Researcher: The target is a bacterial D-ribose pyranase, an enzyme that interconverts ring forms of ribose. Which site does our minibinder face?

Target: MKRHGILNAELSGAIAALGHGDILIVCDAGFPIPASAKRVDLALVQGIPTIEQVLEAVVSEFIPEKIVFAEEMKANNPPLARTVERIFGADDLATVSHAEMLSEMGGRAKVIVRTGDFNPWGNIALVSGVDAPRWFDRAEVVTPPDYQKRIARMKRS

Starting binder: SSPADRAERMMDELERELAASDSPNAPRLMELLQKLRESFEPIRAEGMSDPQAMQFIRAVEDLRAQI

Folding the sequences together gives this model.
């Protein structure tokens, strides 16, 4: 049995397969998941699991560099927007329209994780990053300026 | 009619509304609507559930609100 982390085999395997720049979406129960994406369906019943529960589990084993959600969530569902900011911090958040979440983001996603949550605009795209502190921790390797900034932010969180 | 039929009618109506609009947002909203339609079509062909259709309806309403 795994010591800790994600116990769901399909979700754990899907995260392990993500490369830099790949997109994982955590979505509400109604998100129209396209056939092109790997569907990881965790929904048991209404409200289980919640978006928050799944995001907390994913962030424990996944290093995102950009977090994208709907402008309409930020404007019309502040409690969920605050939850996203609390989990990921403010530095890497971005918004697109809800229409773009359903179209461009949904179409680009490698993995879409369905929750049981009935939470409006409840779709969060996570762009896979790298473990920058570990990646550049080698003798004589020159860390690019953009990664120097990211390493500083990762140490603050 | 089904929620999927309603979503499609709403996209058709919004397209006509944007084509007639002099709003500075209309060109961008038309582009977003066409991208939304491109995502809608294959999902509908696979068998769209009512909750999925309601997501598209909400997205069309969100676009219309920006005119």
């Amino acid at each position: 049995m795994k010591r800790h982390g994600i116990l769901n085999a399909e979700l754990s395997g899907a995260i392990a397969a993500l490369g830099h720049g790949d997109i994982l979406i955590v979505c509400d129960a109604g998100f129209p998941i396209p056939a092109s994406a790997k569907r990881v369906d965790l929904a048991l019943v209404q409200g289980i699991p919640t978006i928050e529960q799944v995001l907390e589990a994913v962030v424990s084993e996944f290093i995102p560099e950009k977090i994208v959600f709907a402008e309409e969530m930020k404007a019309n569902n502040p409690p969920l927007a605050r939850t996203v900011e609390r989990i990921f911090g403010a530095d890497d958040l971005a918004t697109v329209s809800h229409a773009e979440m359903l179209s461009e983001m949904g179409g680009r996603a490698k993995v879409i994780v369905r929750t049981g949550d009935f939470n409006p605009w409840g779709n969060i795209a996570l762009v896979s990053g790298v473990d920058a502190p570990r990646w550049f921790d080698r003798a004589e390797v020159v860390t690019p300026p953009d990664y120097q900034k990211r390493i500083a932010r990762m140490k603050r969180s | 009619s089904s929620p999927a039929d309603r979503a499609e009618r709403m996209m058709d109506e919004l397209e006509r509304e944007l084509a007639a609009s002099d709003s500075p947002n209309a060109p961008r909203l038309m582009e977003l609507l066409q991208k939304l339609r491109e995502s809608f079509e294959p999902i509908r062909a696979e068998g769209m559930s009512d909750p999925q259709a309601m997501q598209f309806i909400r997205a069309v309403e969100d676009l219309r609100a920006q005119i």

Modeller: Its second and third helices cover the target's helical stretch from His98 to Glu104, the loop around Pro32, and nearby Glu72 and Trp121. Every structure and binding outcome here comes from computation, not experiment.

Researcher: Briefly, how does D62T change binding?

Modeller: It erodes predicted binding. The binder's Asp62 hydrogen-bonds to the target's His98 and Trp121, despite sitting near negatively charged Glu72. Threonine yields no reliable pose, perhaps because it cannot reproduce those bonds.

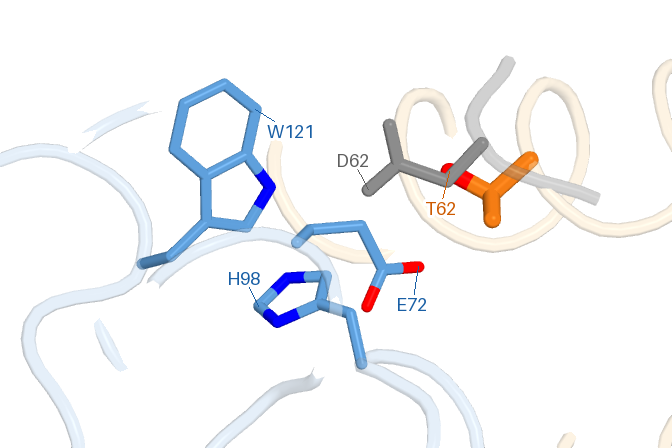
D62T beside the target's Glu72, His98 and Trp121, with the old side chain gray, the new orange and the target blue. Here and below, any dashes link polar atoms that lie close in one sampled model; only those that persist from model to model count as bonds in the text.

Researcher: Does Q52L/F56M weaken or strengthen the association?

Modeller: It weakens it in the prediction, leaving the binder's placement uncertain. Both original residues touch the target's Pro32, and Phe56 also meets its Leu102. Either replacement could be responsible.

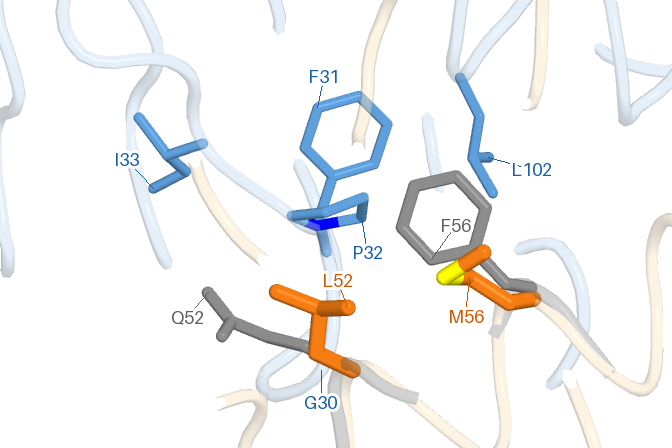
Q52L/F56M near the target's Pro32 and Leu102.

Researcher: Could D62V/L63Y cost the binder some grip?

Modeller: Yes, the predicted grip loosens sharply, with no dependable pose. Valine cannot make Asp62's hydrogen bonds, and tyrosine may be too bulky where Leu63 meets the target's Ala99. Their effects can't be separated.

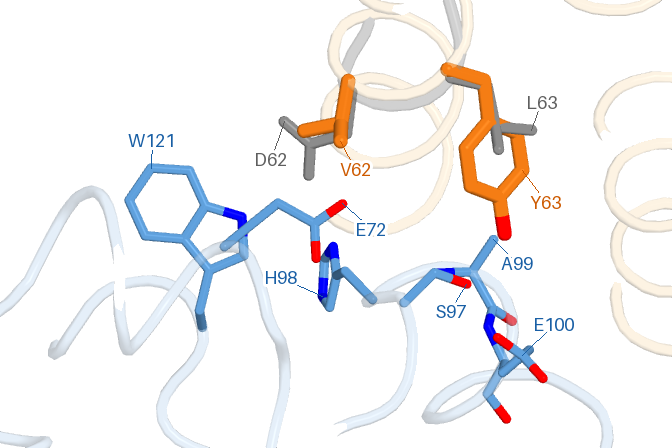
D62V/L63Y laid onto the earlier pose, near the target's His98, Ala99 and Trp121.

Researcher: What does L36F/Q55M do?

Modeller: It greatly erodes modelled binding. Leu36 rests against the target's Ala99 and Leu102, while Gln55 hydrogen-bonds to its Asp28 and His98. The variant has no trustworthy pose, which could reflect crowding, the missing amide or both.

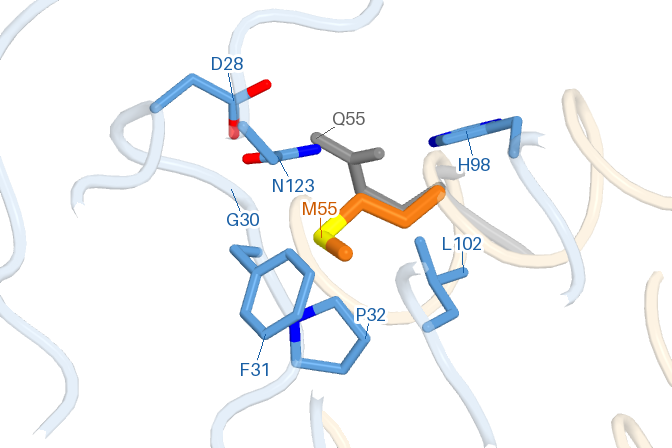
Q55M laid onto the earlier pose, near the target's Asp28, Pro32 and His98.

Researcher: Is the association weaker or stronger with Q52E?

Modeller: Stronger, by prediction, so this becomes the current lead. Glutamate keeps glutamine's shape, adds a negative charge and still touches the target's Pro32. The contacts don't explain the gain.

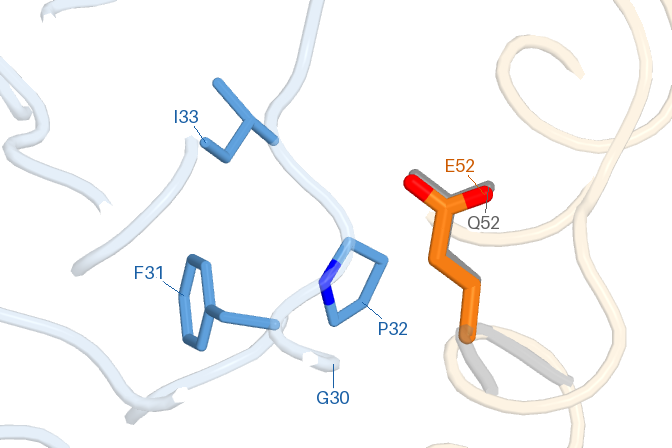
Q52E beside the target's loop from Gly30 to Ile33.

Researcher: Could S39W/D62H loosen that lead's grip?

Modeller: Yes, it is expected to loosen greatly, and the binder finds no clear position. Tryptophan may overfill the space where little Ser39 meets the target's Ser103, and histidine removes Asp62's carboxylate. Neither can be singled out.

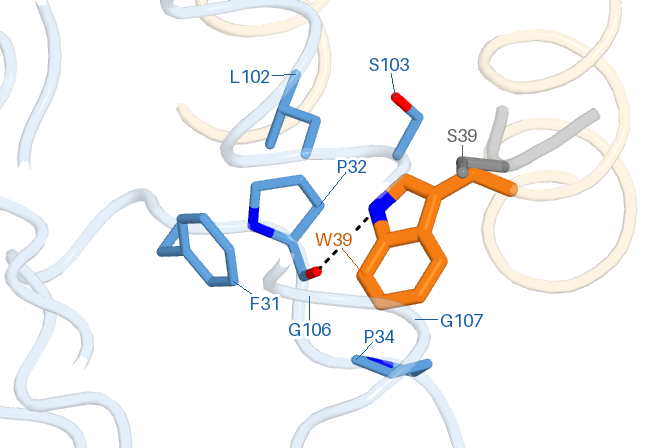
S39W near the target's Pro34, Leu102 and Ser103.

Researcher: How does E52F affect binding?

Modeller: Predicted binding drops steeply. Glu52 lies against the target's Pro32, and although aromatic rings often suit proline, phenylalanine gives no credible pose. This spot may prefer a slimmer, polar side chain.

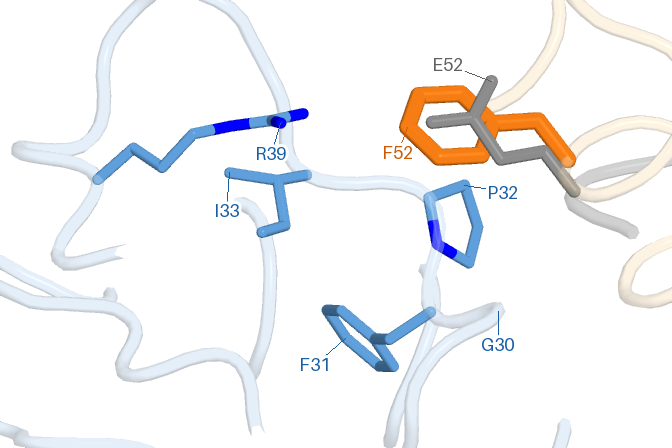
E52F near the target's Phe31, Pro32 and Arg39.

Researcher: Does L36Q weaken or strengthen the association?

Modeller: It weakens it greatly in the model, and the docking becomes unreliable. Leucine gives the target's Ala99 and Leu102 a hydrophobic partner; glutamine probably puts an amide where it lacks hydrogen-bond partners.

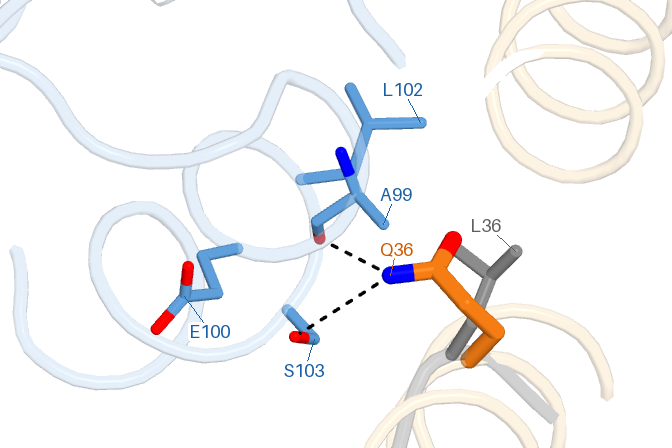
L36Q beside the target's Ala99 and Leu102.

Researcher: Might R9A cost some grip?

Modeller: No, the predicted grip stays about as before, so Arg9 is retained. Neither residue at this first-helix position makes lasting contact with the target. The binder's Gln66 gains a hydrogen bond to the target's Glu72, without evident benefit.

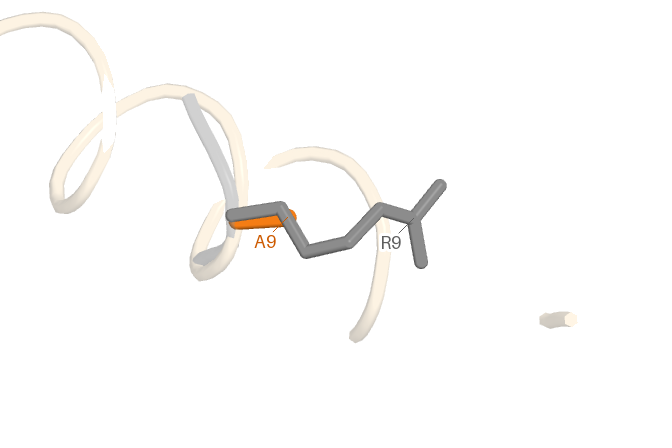
R9A, with no target residue close enough to draw.

Researcher: What effect does R58Y have?

Modeller: It badly erodes computed binding. Arg58 lies along the target's His98 and Trp121. Tyrosine gives no settled pose, possibly because a rigid ring cannot follow that surface as flexible arginine does.

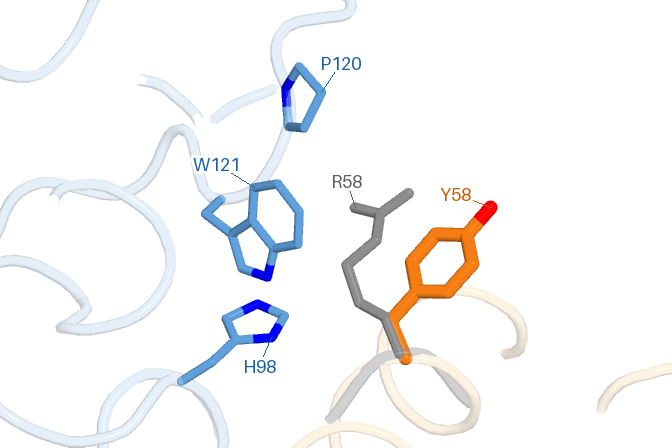
R58Y near the target's His98, Pro120 and Trp121.

Researcher: Does S39T weaken the association or strengthen it?

Modeller: Neither appreciably, in the prediction, so the current lead keeps serine. Both small hydroxyl side chains touch the target's Ser103, and the extra methyl seems merely tolerated.

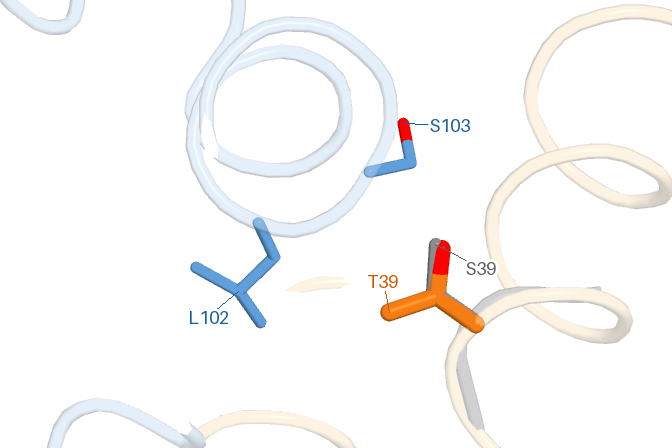
S39T beside the target's Leu102 and Ser103.

Researcher: Could L32I/F56Y cost any grip?

Modeller: No, the predicted grip tightens greatly, making this the current lead. Ile32 still meets the target's Glu100, and Tyr56 keeps a ring against its Pro32 and Leu102. The binder's Gln66 gains a hydrogen bond to Glu72, but that also appears with R9A, so the contacts don't account for the gain. Neither replacement can take sole credit.

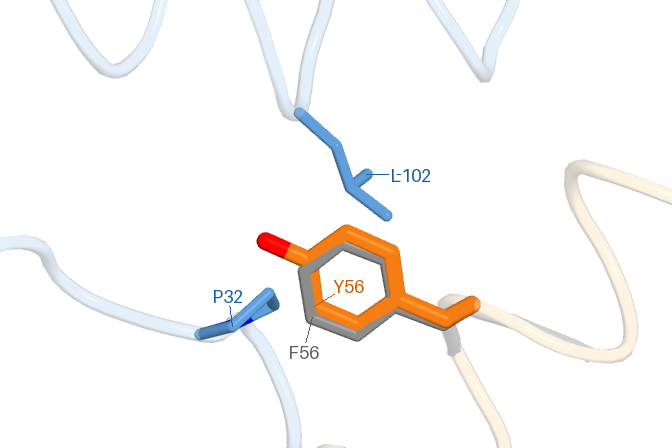
F56Y beside the target's Pro32 and Leu102.

Researcher: How does K35R/A59Q change binding?

Modeller: It erodes predicted binding severely, leaving no convincing pose. Lys35 forms a salt bridge with the target's Glu104, and Ala59 sits against its Ala99. Arginine preserves the charge while glutamine adds considerable bulk, but this pair alone cannot assign blame.

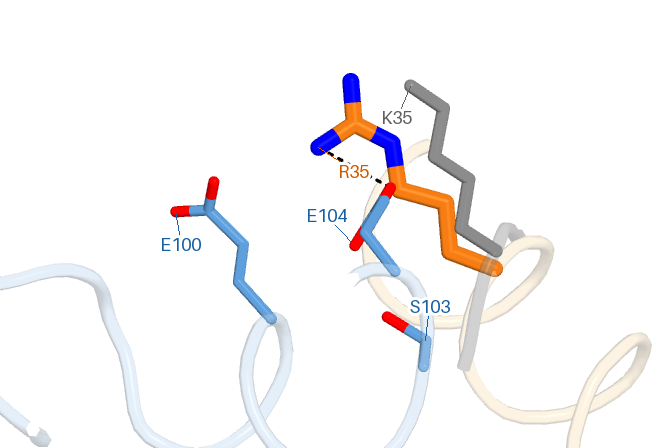
K35R near the target's Glu100, Ser103 and Glu104.

Researcher: Does A59Q by itself weaken or strengthen the association?

Modeller: It weakens it greatly in the model, again without a reliable pose. The close fit against the target's Ala99 probably leaves no room for glutamine. This replacement suffices to explain the preceding loss, leaving K35R's own effect unknown.

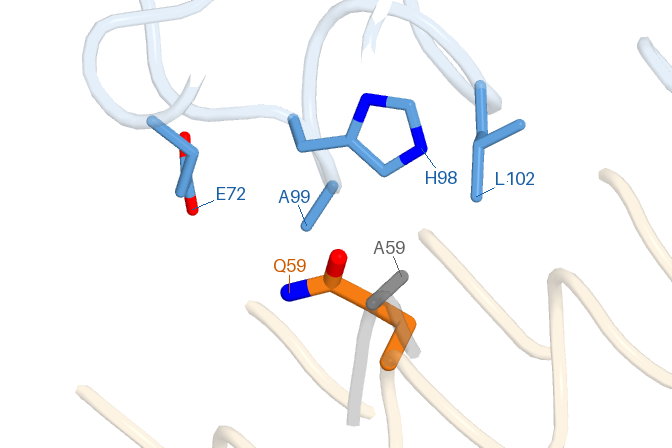
A59Q near the target's His98, Ala99 and Leu102.

Researcher: Could Q66K loosen the grip?

Modeller: No, the predicted grip tightens, and the current lead takes on Lys66. Glutamine's hydrogen bond to the target's Glu72 gives way to salt bridges with both Glu71 and Glu72. A positive charge plausibly suits that acidic patch.

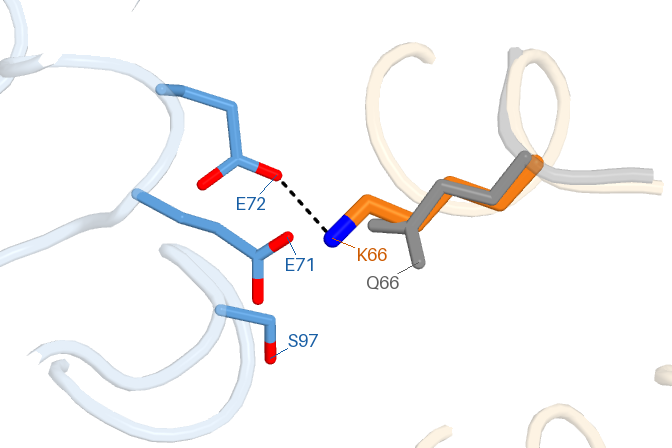
Q66K beside the target's Glu71 and Glu72.

Researcher: What does D62L do to binding?

Modeller: It erodes modelled binding. Leucine still touches the target's Glu72 and removes the like-charge pairing, but loses the hydrogen bonds to His98 and Trp121. The binder's Arg58 also leaves His98 and its Lys66 stops bridging to Glu72, although Gln55 now reaches the target's Leu102. Aspartate's bonds appear to outweigh its repulsion.

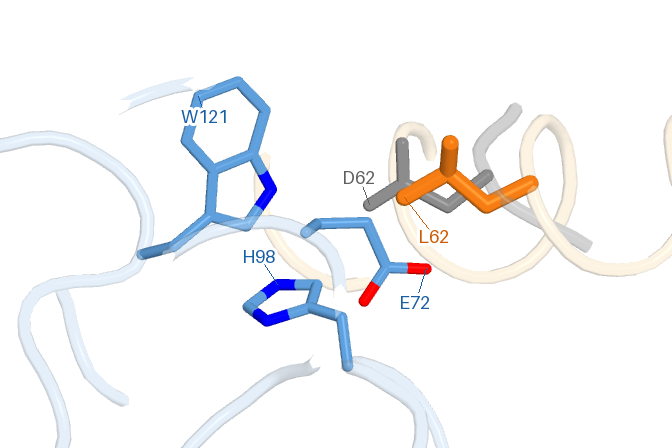
D62L near the target's Glu72, His98 and Trp121.

Researcher: Is the association weaker or stronger with Q55L/L63I?

Modeller: Far weaker, by prediction. Leu55 still touches the target's Gly30 and Pro32, but loses contact with Phe31 and the hydrogen bonds to Asp28 and His98. Ile63 stays against the target's Ala99, while the binder's Leu36 loses touch with Leu102. The missing bonds are a plausible cause, though L63I may contribute.

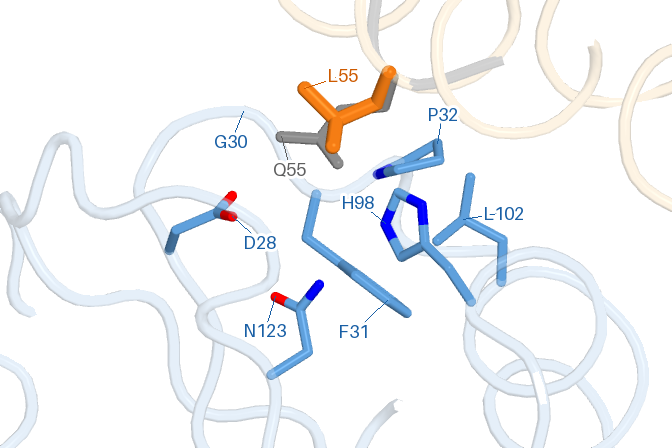
Q55L near the target's Asp28, Gly30, Pro32 and His98.

Researcher: Could Q55N cost some grip?

Modeller: No, the expected grip is much the same, and Gln55 stays. Shorter asparagine gives up the target's Asp28 and Phe31, but keeps the Pro32 contact and His98 hydrogen bond, and bonds to Gly30's backbone. An amide of either length seems to serve.

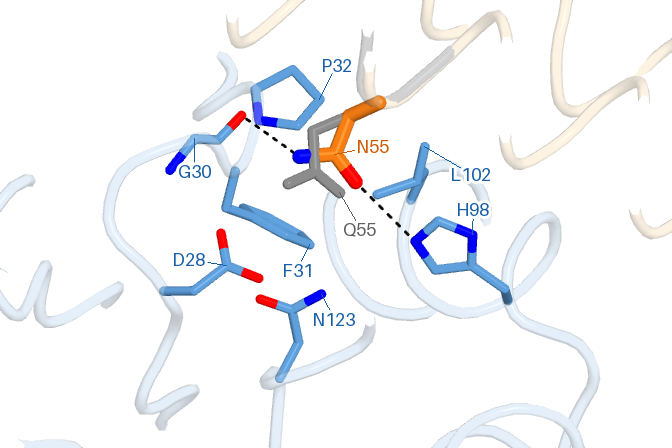
Q55N near the target's Asp28, Gly30, Pro32 and His98.

Researcher: Which design comes out best overall?

Modeller: The one carrying L32I/Q52E/F56Y/Q66K, with a confidently modelled interface and far better predicted binding than the start.

Final binder: SSPADRAERMMDELERELAASDSPNAPRLMEILQKLRESFEPIRAEGMSDPEAMQYIRAVEDLRAKI

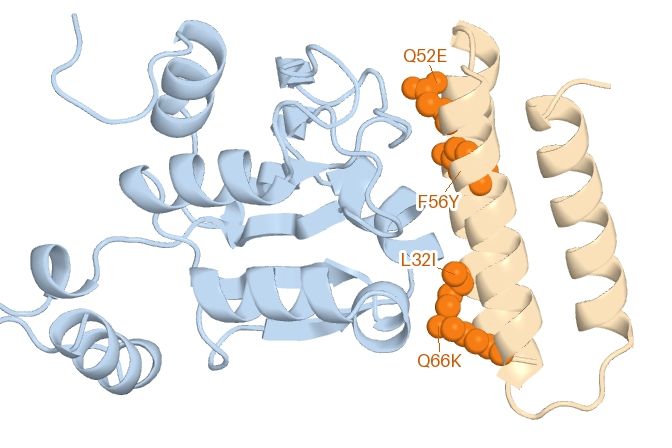
The final complex, with the target pale blue, the binder pale orange and the changed side chains as orange spheres.

Researcher: So what does this target want from a binder?

Modeller: The predictions favor hydrophobic Leu36 against the target's Ala99 and Leu102, tiny Ala59 against Ala99, and serine or threonine at binder position 39. Around the target's His98, they favor an amide at binder position 55, flexible Arg58 and hydrogen-bonding Asp62. Glu52 suits the Pro32 loop, and Ile32 and Tyr56 are favored as a pair.

The acidic residues are met by positive charge: the binder's Lys66 pairs with Glu71 and Glu72, and its Lys35 and Arg28 with Glu104 and Glu100, though only Lys66 is tried alone. The predictions argue against bulk at binder position 59, aromatic rings at 52 or 58, a polar residue at 36, and trading the hydrogen bonds at 55 or 62 for hydrophobic contact.